Refining a nanobody against a putative HNH endonuclease

A surface that mixes acidic side chains, exposed backbone and small greasy patches poses an awkward chemical problem: a binder must cover the nonpolar parts without stranding a charge or a hydrogen-bonding group. The target here, a putative DNA-binding HNH endonuclease from Perisivirus Pr (possibly just one domain of it), offers such a surface.

Target sequence: MDYDCISKLIKYSPESGKLFWVKRDDVCKSWNTRYAGKEAFTATLNGYKYGKILGKNYYAHRIAWLIMNGEFADEIDHIDGNRSNNIYNNLRSVSHQNNMKKYNYAVKQ

Starting nanobody: DVQLQASGGGSVQAGGSLRLSCVASQNIVSKYVMGWYRQVPGSQRERVALINPQVIDYAGSVEGRFTISRDNAKNSIYLQMNNLKPEDSAVYYCRATRGTAYWGQGTQVTVSS

Computed backbone of the complex, before any changes:
């Protein structure tokens, strides 16, 4: 599932670290009454916020990164060590392999 | 494929201003995650500013001094850089992303003391 799909379903607040369900025209009114505008990804797994989008599980920090950057990161670190704090300035992409791939890609382009 | 053309770099004294422009080859600016990044030799590219359909975001080091904007009719984004400091000297790159990232060629900004 990519940026185009997810960004139409989820809104991210980088200042609060929260994700919210977006109002949808492709669902019944009762779904929108129950979920639209309300916080998504409120469940936790091993301290990480997580949830489902169209039957598939995601960590909240990966969705937040995707919405802000337009692509998934390989790994995301929580700078303050609090796995539930998804304020954007608390997230950083960390990867030796990802850094190597970006360098090689940029050089060839 | 998307091509990005960045311009507006140059040399300026500390405290001065510059405006960077990035023109995309396709009508994408309203739908893509658009951004400015900068890089000094020997370092990784760092985020400066992002603009997407949901939010505008700045790196802490430039907040209050830099402003990202877009003009959908011209398929362009801009970076207004005010109160420039020597540490802002870098090659500035524009980026467009919608699942796949596209990079401009970069424009040099040099800020003298």
């Amino acid at each position: 599932m990519d940026y185009d799909c997810i960004s139409k379903l989820i809104k991210y607040s980088p200042e609060s670290g929260k994700l919210f369900w977006v109002k949808r025209d492709d669902v019944c009114k009762s779904w929108n009454t129950r979920y639209a505008g309300k916080e998504a990804f409120t469940a936790t797994l091993n301290g990480y916020k997580y949830g489902k989008i169209l039957g598939k599980n995601y960590y909240a920090h990966r969705i937040a990164w995707l919405i802000m950057n337009g692509e998934f990161a390989d790994e995301i670190d929580h700078i303050d060590g609090n796995r539930s704090n998804n304020i954007y300035n608390n997230l950083r992409s960390v990867s030796h392999q990802n850094n190597m791939k970006k360098y090689n890609y940029a050089v060839k382009q | 494929d998307v091509q990005l053309q960045a311009s507006g770099g140059g040399s300026v004294q500390a405290g001065g201003s510059l405006r960077l422009s990035c023109v995309a080859s396709q009508n994408i600016v309203s739908k893509y995650v658009m951004g400015w990044y900068r890089q000094v030799p020997g370092s990784q590219r760092e985020r400066v500013a992002l603009i997407n359909p949901q939010v505008i975001d700045y790196a802490g080091s430039v907040e209050g001094r830099f402003t990202i904007s877009r003009d959908n009719a011209k398929n362009s984004i801009y970076l207004q850089m005010n109160n420039l400091k020597p540490e802002d000297s870098a090659v500035y790159y524009c980026r467009a992303t919608r699942g796949t990232a596209y990079w401009g060629q970069g424009t040099q900004v040099t800020v003298s003391s």

Numbering runs sequentially along each chain, without an antibody scheme. All structures and changes in binding come from a computer model's assessment of predicted interfaces, not from measurement.

At the outset, the nanobody's CDR2 lies against the target's Ile67, Met68 and the stretch from Ser7 to Pro14. CDR3 meets target residues Asn69 to Glu71 and Asp4, while CDR1 reaches Tyr3. Each step makes replacements in the parent, the best design so far, and the parent changes only when a variant beats it.

The first step is V33G, and computed binding goes down. The nanobody's Val33, in CDR1, packs against the target's Tyr3, Asn69 and Gly70. With glycine there, no reliable pose emerges. Removing the branched side chain probably leaves a hollow and loosens the backbone.

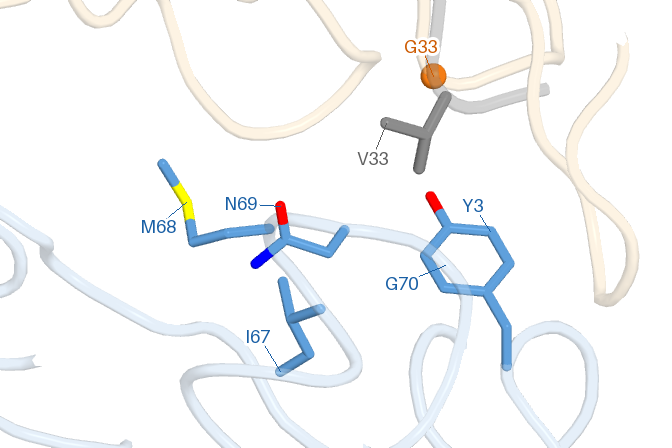
V33G, with the old side chain gray, the new one orange, and target residues including Tyr3, Asn69 and Gly70 blue. Only one of the repeated predictions is pictured each time, with dashes for its possible hydrogen bonds; a bond that most other predictions lack is treated as absent in the text.

Next, R95L, R98I and A101S together send computed binding sharply down. In the parent's CDR3, Arg95 forms a salt bridge with target Glu71 and a hydrogen bond to the Asn69 backbone, Arg98 pairs with target Asp4, and Ala101 only grazes Glu71. The variant's placement is uncertain. Leucine and isoleucine cannot pair with carboxylates, a likely cost, although the replacements cannot be judged separately.

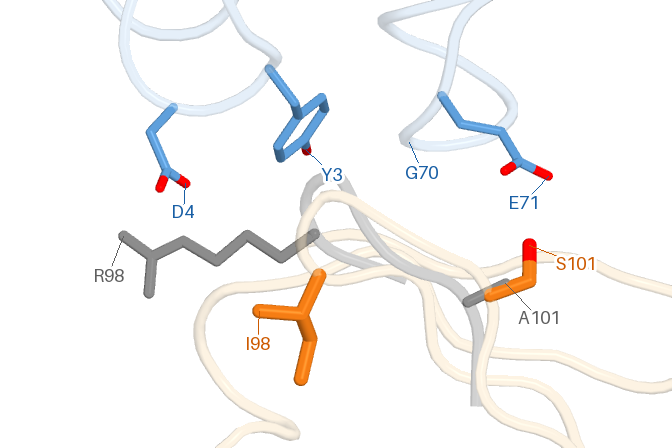
R98I and A101S laid onto the parent's pose, near target Tyr3, Asp4, Gly70 and Glu71.

With R95E alone, computed binding falls. The model no longer settles on a pose. Glutamate would face the target's Glu71 with a like charge, and it cannot donate a hydrogen bond to the Asn69 backbone.

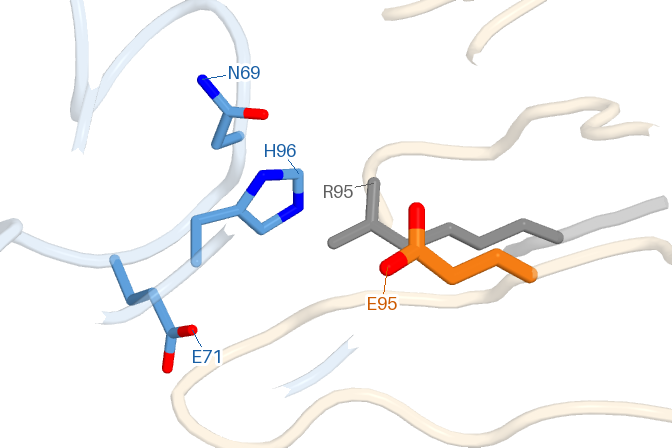
R95E with target Asn69, Glu71 and His96.

R95F brings a large drop in computed binding, again without a dependable pose. Phenylalanine is bulky but uncharged, so repulsion cannot be the whole story at this position. What it shares with glutamate is the absence of arginine's positive, hydrogen-donating tip.

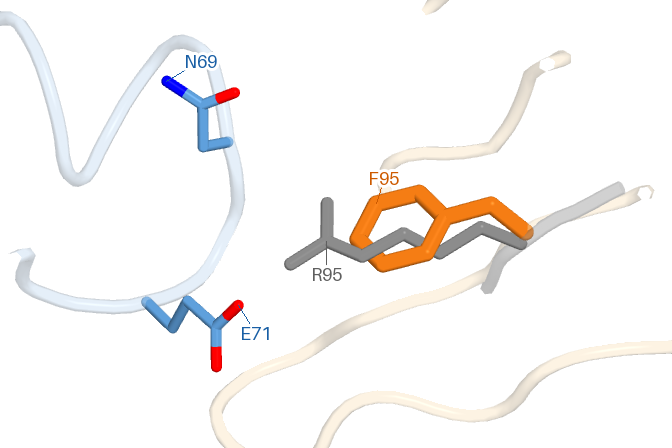
R95F laid onto the parent's pose, beside target Asn69 and Glu71.

The combination N52D, D57P and R95G takes computed binding far down. In the parent's CDR2, Asn52 hydrogen-bonds to the backbone of target Ile67, and Asp57 rests on target Met68 and Tyr88. The variant cannot be placed with confidence. Losing Arg95 might suffice to explain this, so the step says little about the CDR2 replacements.

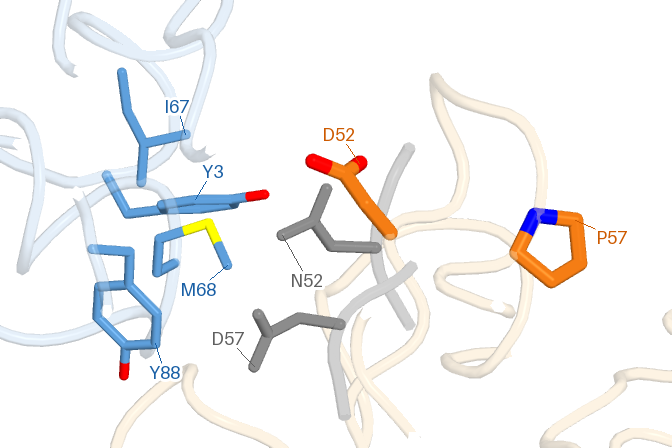
N52D and D57P laid onto the parent's pose, with target Tyr3, Ile67, Met68 and Tyr88.

Computed binding also drops steeply with L50R, T97Y and G99L. The nanobody's Leu50 packs on target Met68, Thr97 lies along target Asn69 to Glu71, and Gly99 makes a backbone-to-backbone hydrogen bond with target Gly70. No convincing pose remains. Every new side chain is larger, so crowding is plausible, as is the cost of putting a charge against methionine.

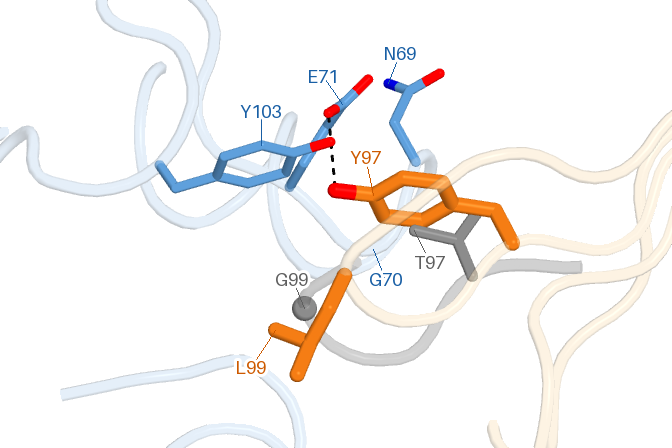
T97Y and G99L with target Asn69, Gly70, Glu71 and Tyr103.

N52Y on its own lowers computed binding greatly and leaves the pose unresolved. Asparagine's short amide reaches the backbone of target Ile67. Tyrosine can also donate a hydrogen bond, but from the far end of a rigid ring, which probably cannot reproduce that geometry.

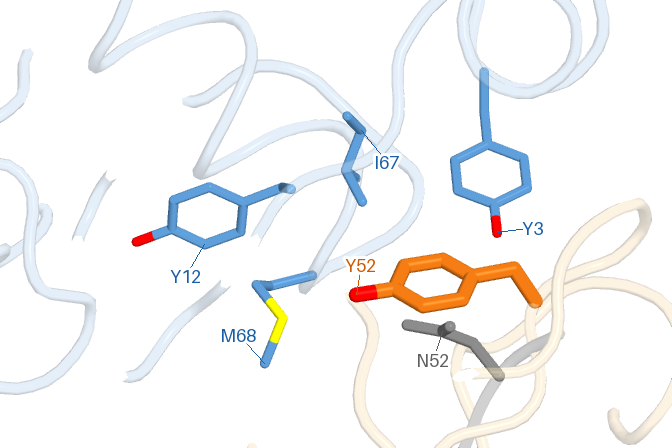
N52Y with target Tyr3, Tyr12, Ile67 and Met68.

After V33S, Q54M and R95Q, computed binding is far lower. The parent's Gln54, in CDR2, hydrogen-bonds to the target backbone at Ser7, Ile10 and Tyr12 and packs on Lys11. Methionine has similar length but no amide. Serine also shrinks position 33 and glutamine neutralizes position 95, so any of these could underlie the lack of a trustworthy pose.

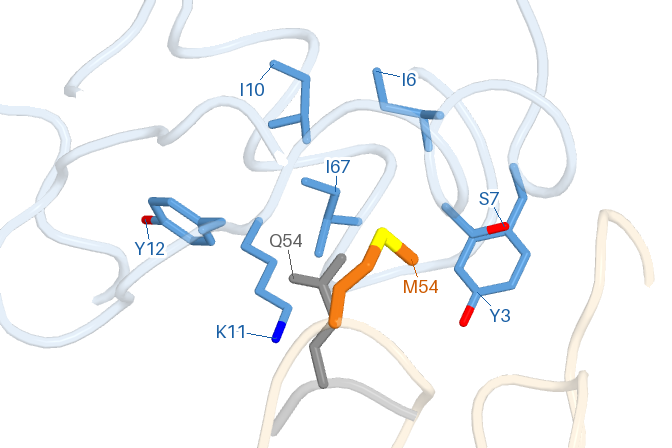
Q54M with target residues including Ser7, Ile10, Lys11 and Tyr12.

The step combining V33W, D57Y and T97N moves computed binding down. Tryptophan would have to fit where valine meets target Tyr3, Asn69 and Gly70, tyrosine where aspartate meets Met68 and Tyr88, and asparagine where threonine follows Asn69 to Glu71. Overfilling is possible, but the pose is too uncertain to tell.

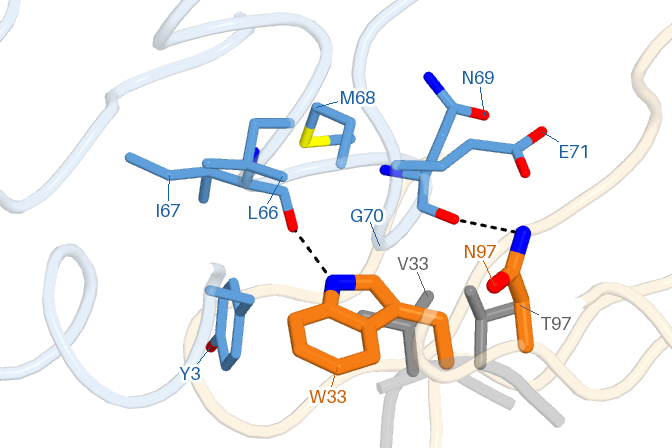
V33W and T97N with target residues including Tyr3, Asn69, Gly70 and Glu71.

With K31V, P53S and D57P, computed binding goes up. Position 31 in CDR1 only brushes target Tyr3, before and after. Pro53 in CDR2 did likewise, whereas Ser53 hydrogen-bonds to target Ser7 and packs on Ser7 and Lys8. Position 57 leaves Met68 and Tyr88 for target Lys11, Ser13 and Pro14 as the pose shifts.

The nanobody's framework Arg47 trades Tyr88 for Pro14 and Met68, Val33 trades Gly70 for Met68, and Gln54 loses its bond to Tyr12. Serine's hydroxyl and proline's nonpolar ring may both help, though neither is tested alone. All three replacements pass into the new parent.

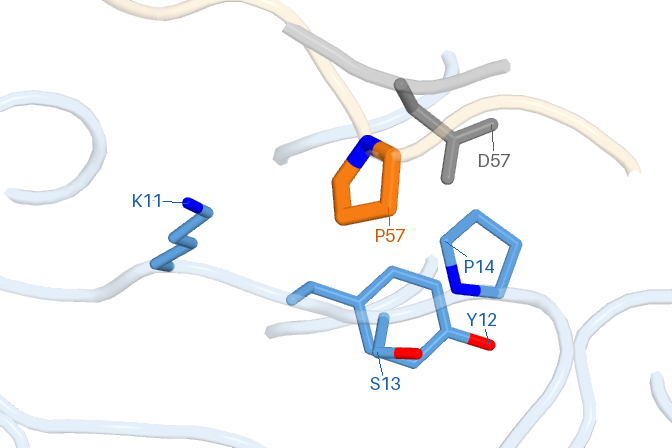
D57P, with the old binder laid onto the new pose, beside target Lys11, Tyr12, Ser13 and Pro14.

R98E then drives computed binding far down. The parent's Arg98 packs on target Tyr3 and forms a salt bridge with Asp4, while the variant has no reliable pose. Reversing the charge presumably turns attraction into repulsion.

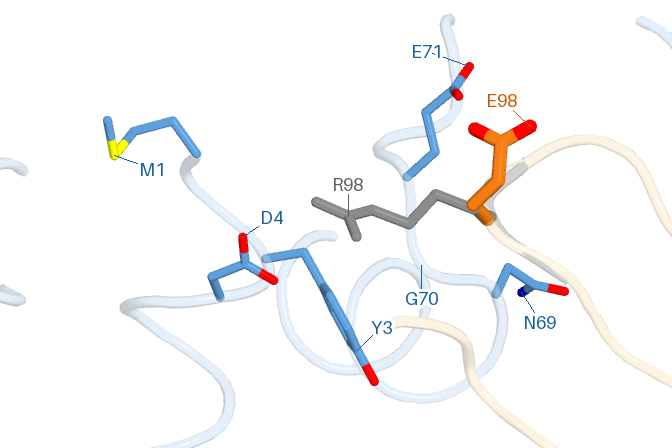
R98E laid onto the parent's pose, with target residues including Tyr3 and Asp4.

V31K restores the original lysine, and computed binding rises. Both residues make only glancing contact with target Tyr3, so the contacts do not explain the gain. Lys31 is carried forward. Evidently an improved combination can include a replacement that is better undone.

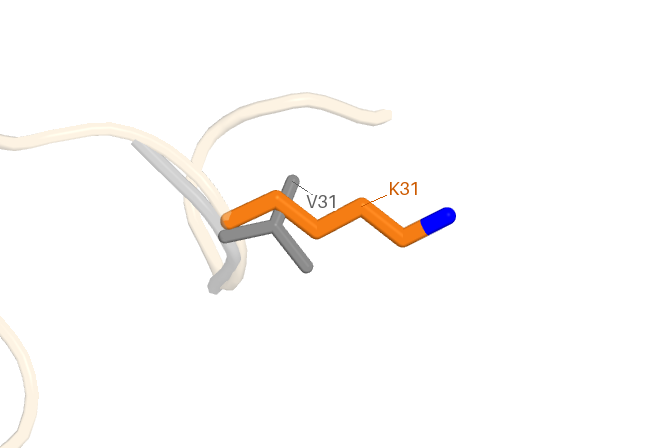
V31K, with no target residue close enough to be drawn.

Together, V55F, P57D and A101G cut computed binding heavily. In this parent, Val55 of CDR2 skims target Lys11, Pro57 packs along target Lys11 to Pro14, and Ala101 has no steady contact. The variant's pose is undetermined. Phenylalanine may be too bulky, or aspartate may suit proline's resting place poorly.

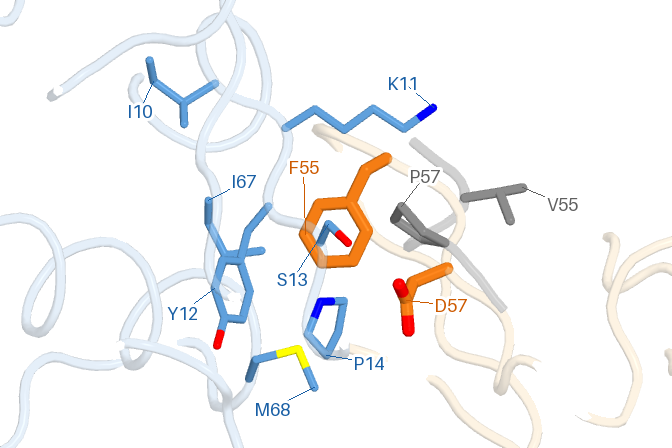
P57D and V55F laid onto the parent's pose, with target residues including Lys11, Pro14 and Met68.

Under P57Y, computed binding declines. Tyr57 leaves the target's Lys11 to Pro14 stretch, packs on Met68 and Tyr88, and hydrogen-bonds to Asn89. The pose shifts: the nanobody's Arg47 gives up Pro14 and Met68 for a hydrogen bond to Tyr88, Val33 returns from Met68 to Gly70, and Gln54 packs on Lys11. Attractive new contacts do not guarantee a net gain, and these do not explain the decline.

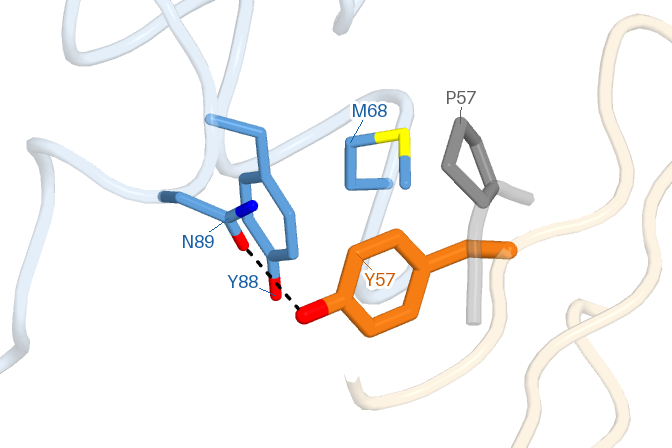
P57Y, with the old binder laid onto the new pose, near target Met68, Tyr88 and Asn89.

P57K, T97V and A101G raise computed binding. Lys57 also moves to target Met68 and Tyr88. Val97 covers target Asn69, Gly70 and Glu71, where threonine in this parent reaches only Asn69, and Gly101 makes no lasting contact. As the pose shifts, the nanobody's Lys31 gains Asp4, Val33 gains Gly70, and Arg47 exchanges its packing on Pro14 and Met68 for a hydrogen bond to the Met68 backbone. Ser53 loses its bond to Ser7.

Valine keeps threonine's shape while swapping a hydroxyl for a methyl, and lysine offers a flexible hydrocarbon stem for packing. Either could contribute, and all three replacements are kept.

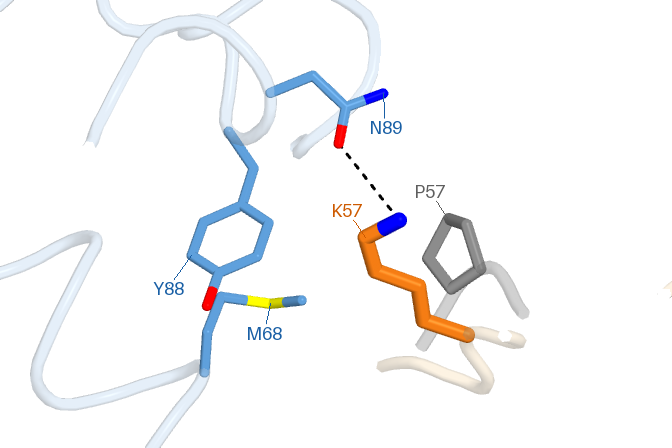
P57K, with the old binder laid onto the new pose, near target Met68, Tyr88 and Asn89.

Computed binding goes up with V55M. Like valine, the nanobody's Met55 packs on target Pro14 and Met68, while Val33 loses contact with Met68. Since the partners at position 55 are unchanged, a closer fit by the longer, pliable side chain is only an inference. Met55 joins the parent.

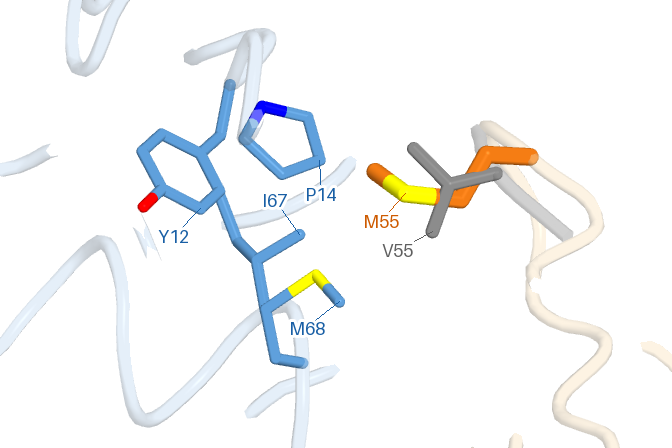
V55M with target Tyr12, Pro14, Ile67 and Met68.

Y32T, L50P and K57R push computed binding far down. Position 32 in CDR1 stays at the fringe of target Tyr3. Arg57 keeps the packing on Met68 and adds a salt bridge to target Glu15, but Pro50 loses leucine's contact with Met68. The nanobody also loses Arg47's bond to the Met68 backbone, Val97's packing on Asn69 and Arg98's on Asp2. Proline may distort the strand at the base of CDR2, outweighing the new charge pair.

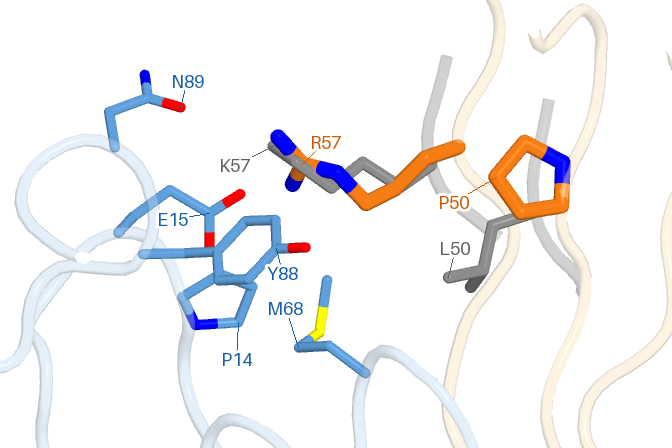
K57R and L50P with target residues including Glu15, Met68 and Tyr88.

N52D, now by itself, makes computed binding plunge, and no credible pose is found. The parent's Asn52 packs on target Tyr3 and hydrogen-bonds to the Ile67 backbone. Aspartate is nearly the same shape but is charged and cannot donate that bond. Together with N52Y, this suggests a need for a compact, neutral donor.

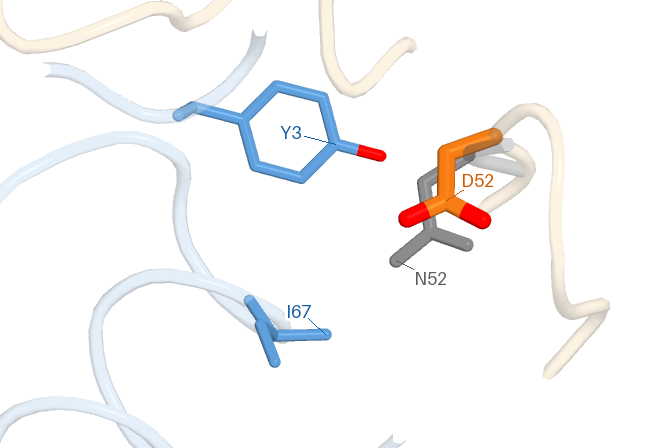
N52D laid onto the parent's pose, beside target Tyr3 and Ile67.

The best design overall is the one produced by V55M. It differs from the start by P53S, V55M, D57K, T97V and A101G, has a confidently modelled interface, and is predicted to bind far better.

Final nanobody: DVQLQASGGGSVQAGGSLRLSCVASQNIVSKYVMGWYRQVPGSQRERVALINSQMIKYAGSVEGRFTISRDNAKNSIYLQMNNLKPEDSAVYYCRAVRGTGYWGQGTQVTVSS

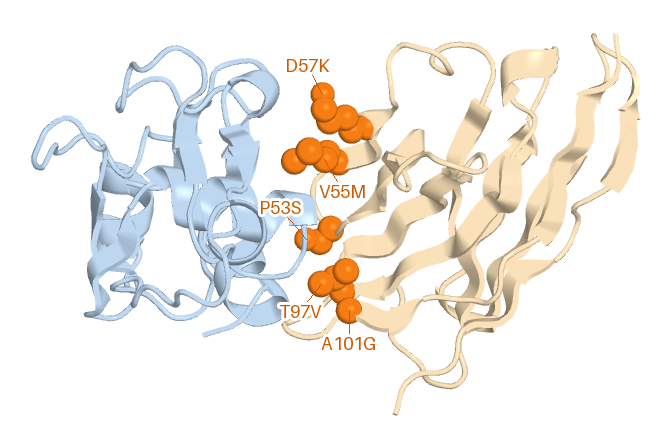
The final complex, with the target pale blue, the binder pale orange, and side chains that differ from the start as orange spheres.

The predictions favor a binder that meets this target's exposed backbone with precisely placed polar groups: Asn52 at the target's Ile67, Gln54 at Ser7, Ile10 and Tyr12, and the Gly99 backbone at Gly70. In the final model, Ser53 adds hydrogen bonds to target Tyr3 and Ser7, and Arg47 to Met68, Asn69 and Tyr88. Among these positions, only Asn52 has the support of single replacements.

They also favor positive charge in CDR3. Arg98 pairs with the target's Asp2 and Asp4, and Arg95 is worth keeping because every variant replacing it fares worse, although its early salt bridge to Glu71 is not among the final contacts. Modest nonpolar side chains supply the packing, with the binder's Leu50, Met55 and probably the stem of Lys57 around target Met68, and Val33 and Val97 along Asn69 and Gly70. The models argue against acids at binder positions 52, 95 and 98, aromatic rings at 52 and 95, and stripping the side chain from position 33.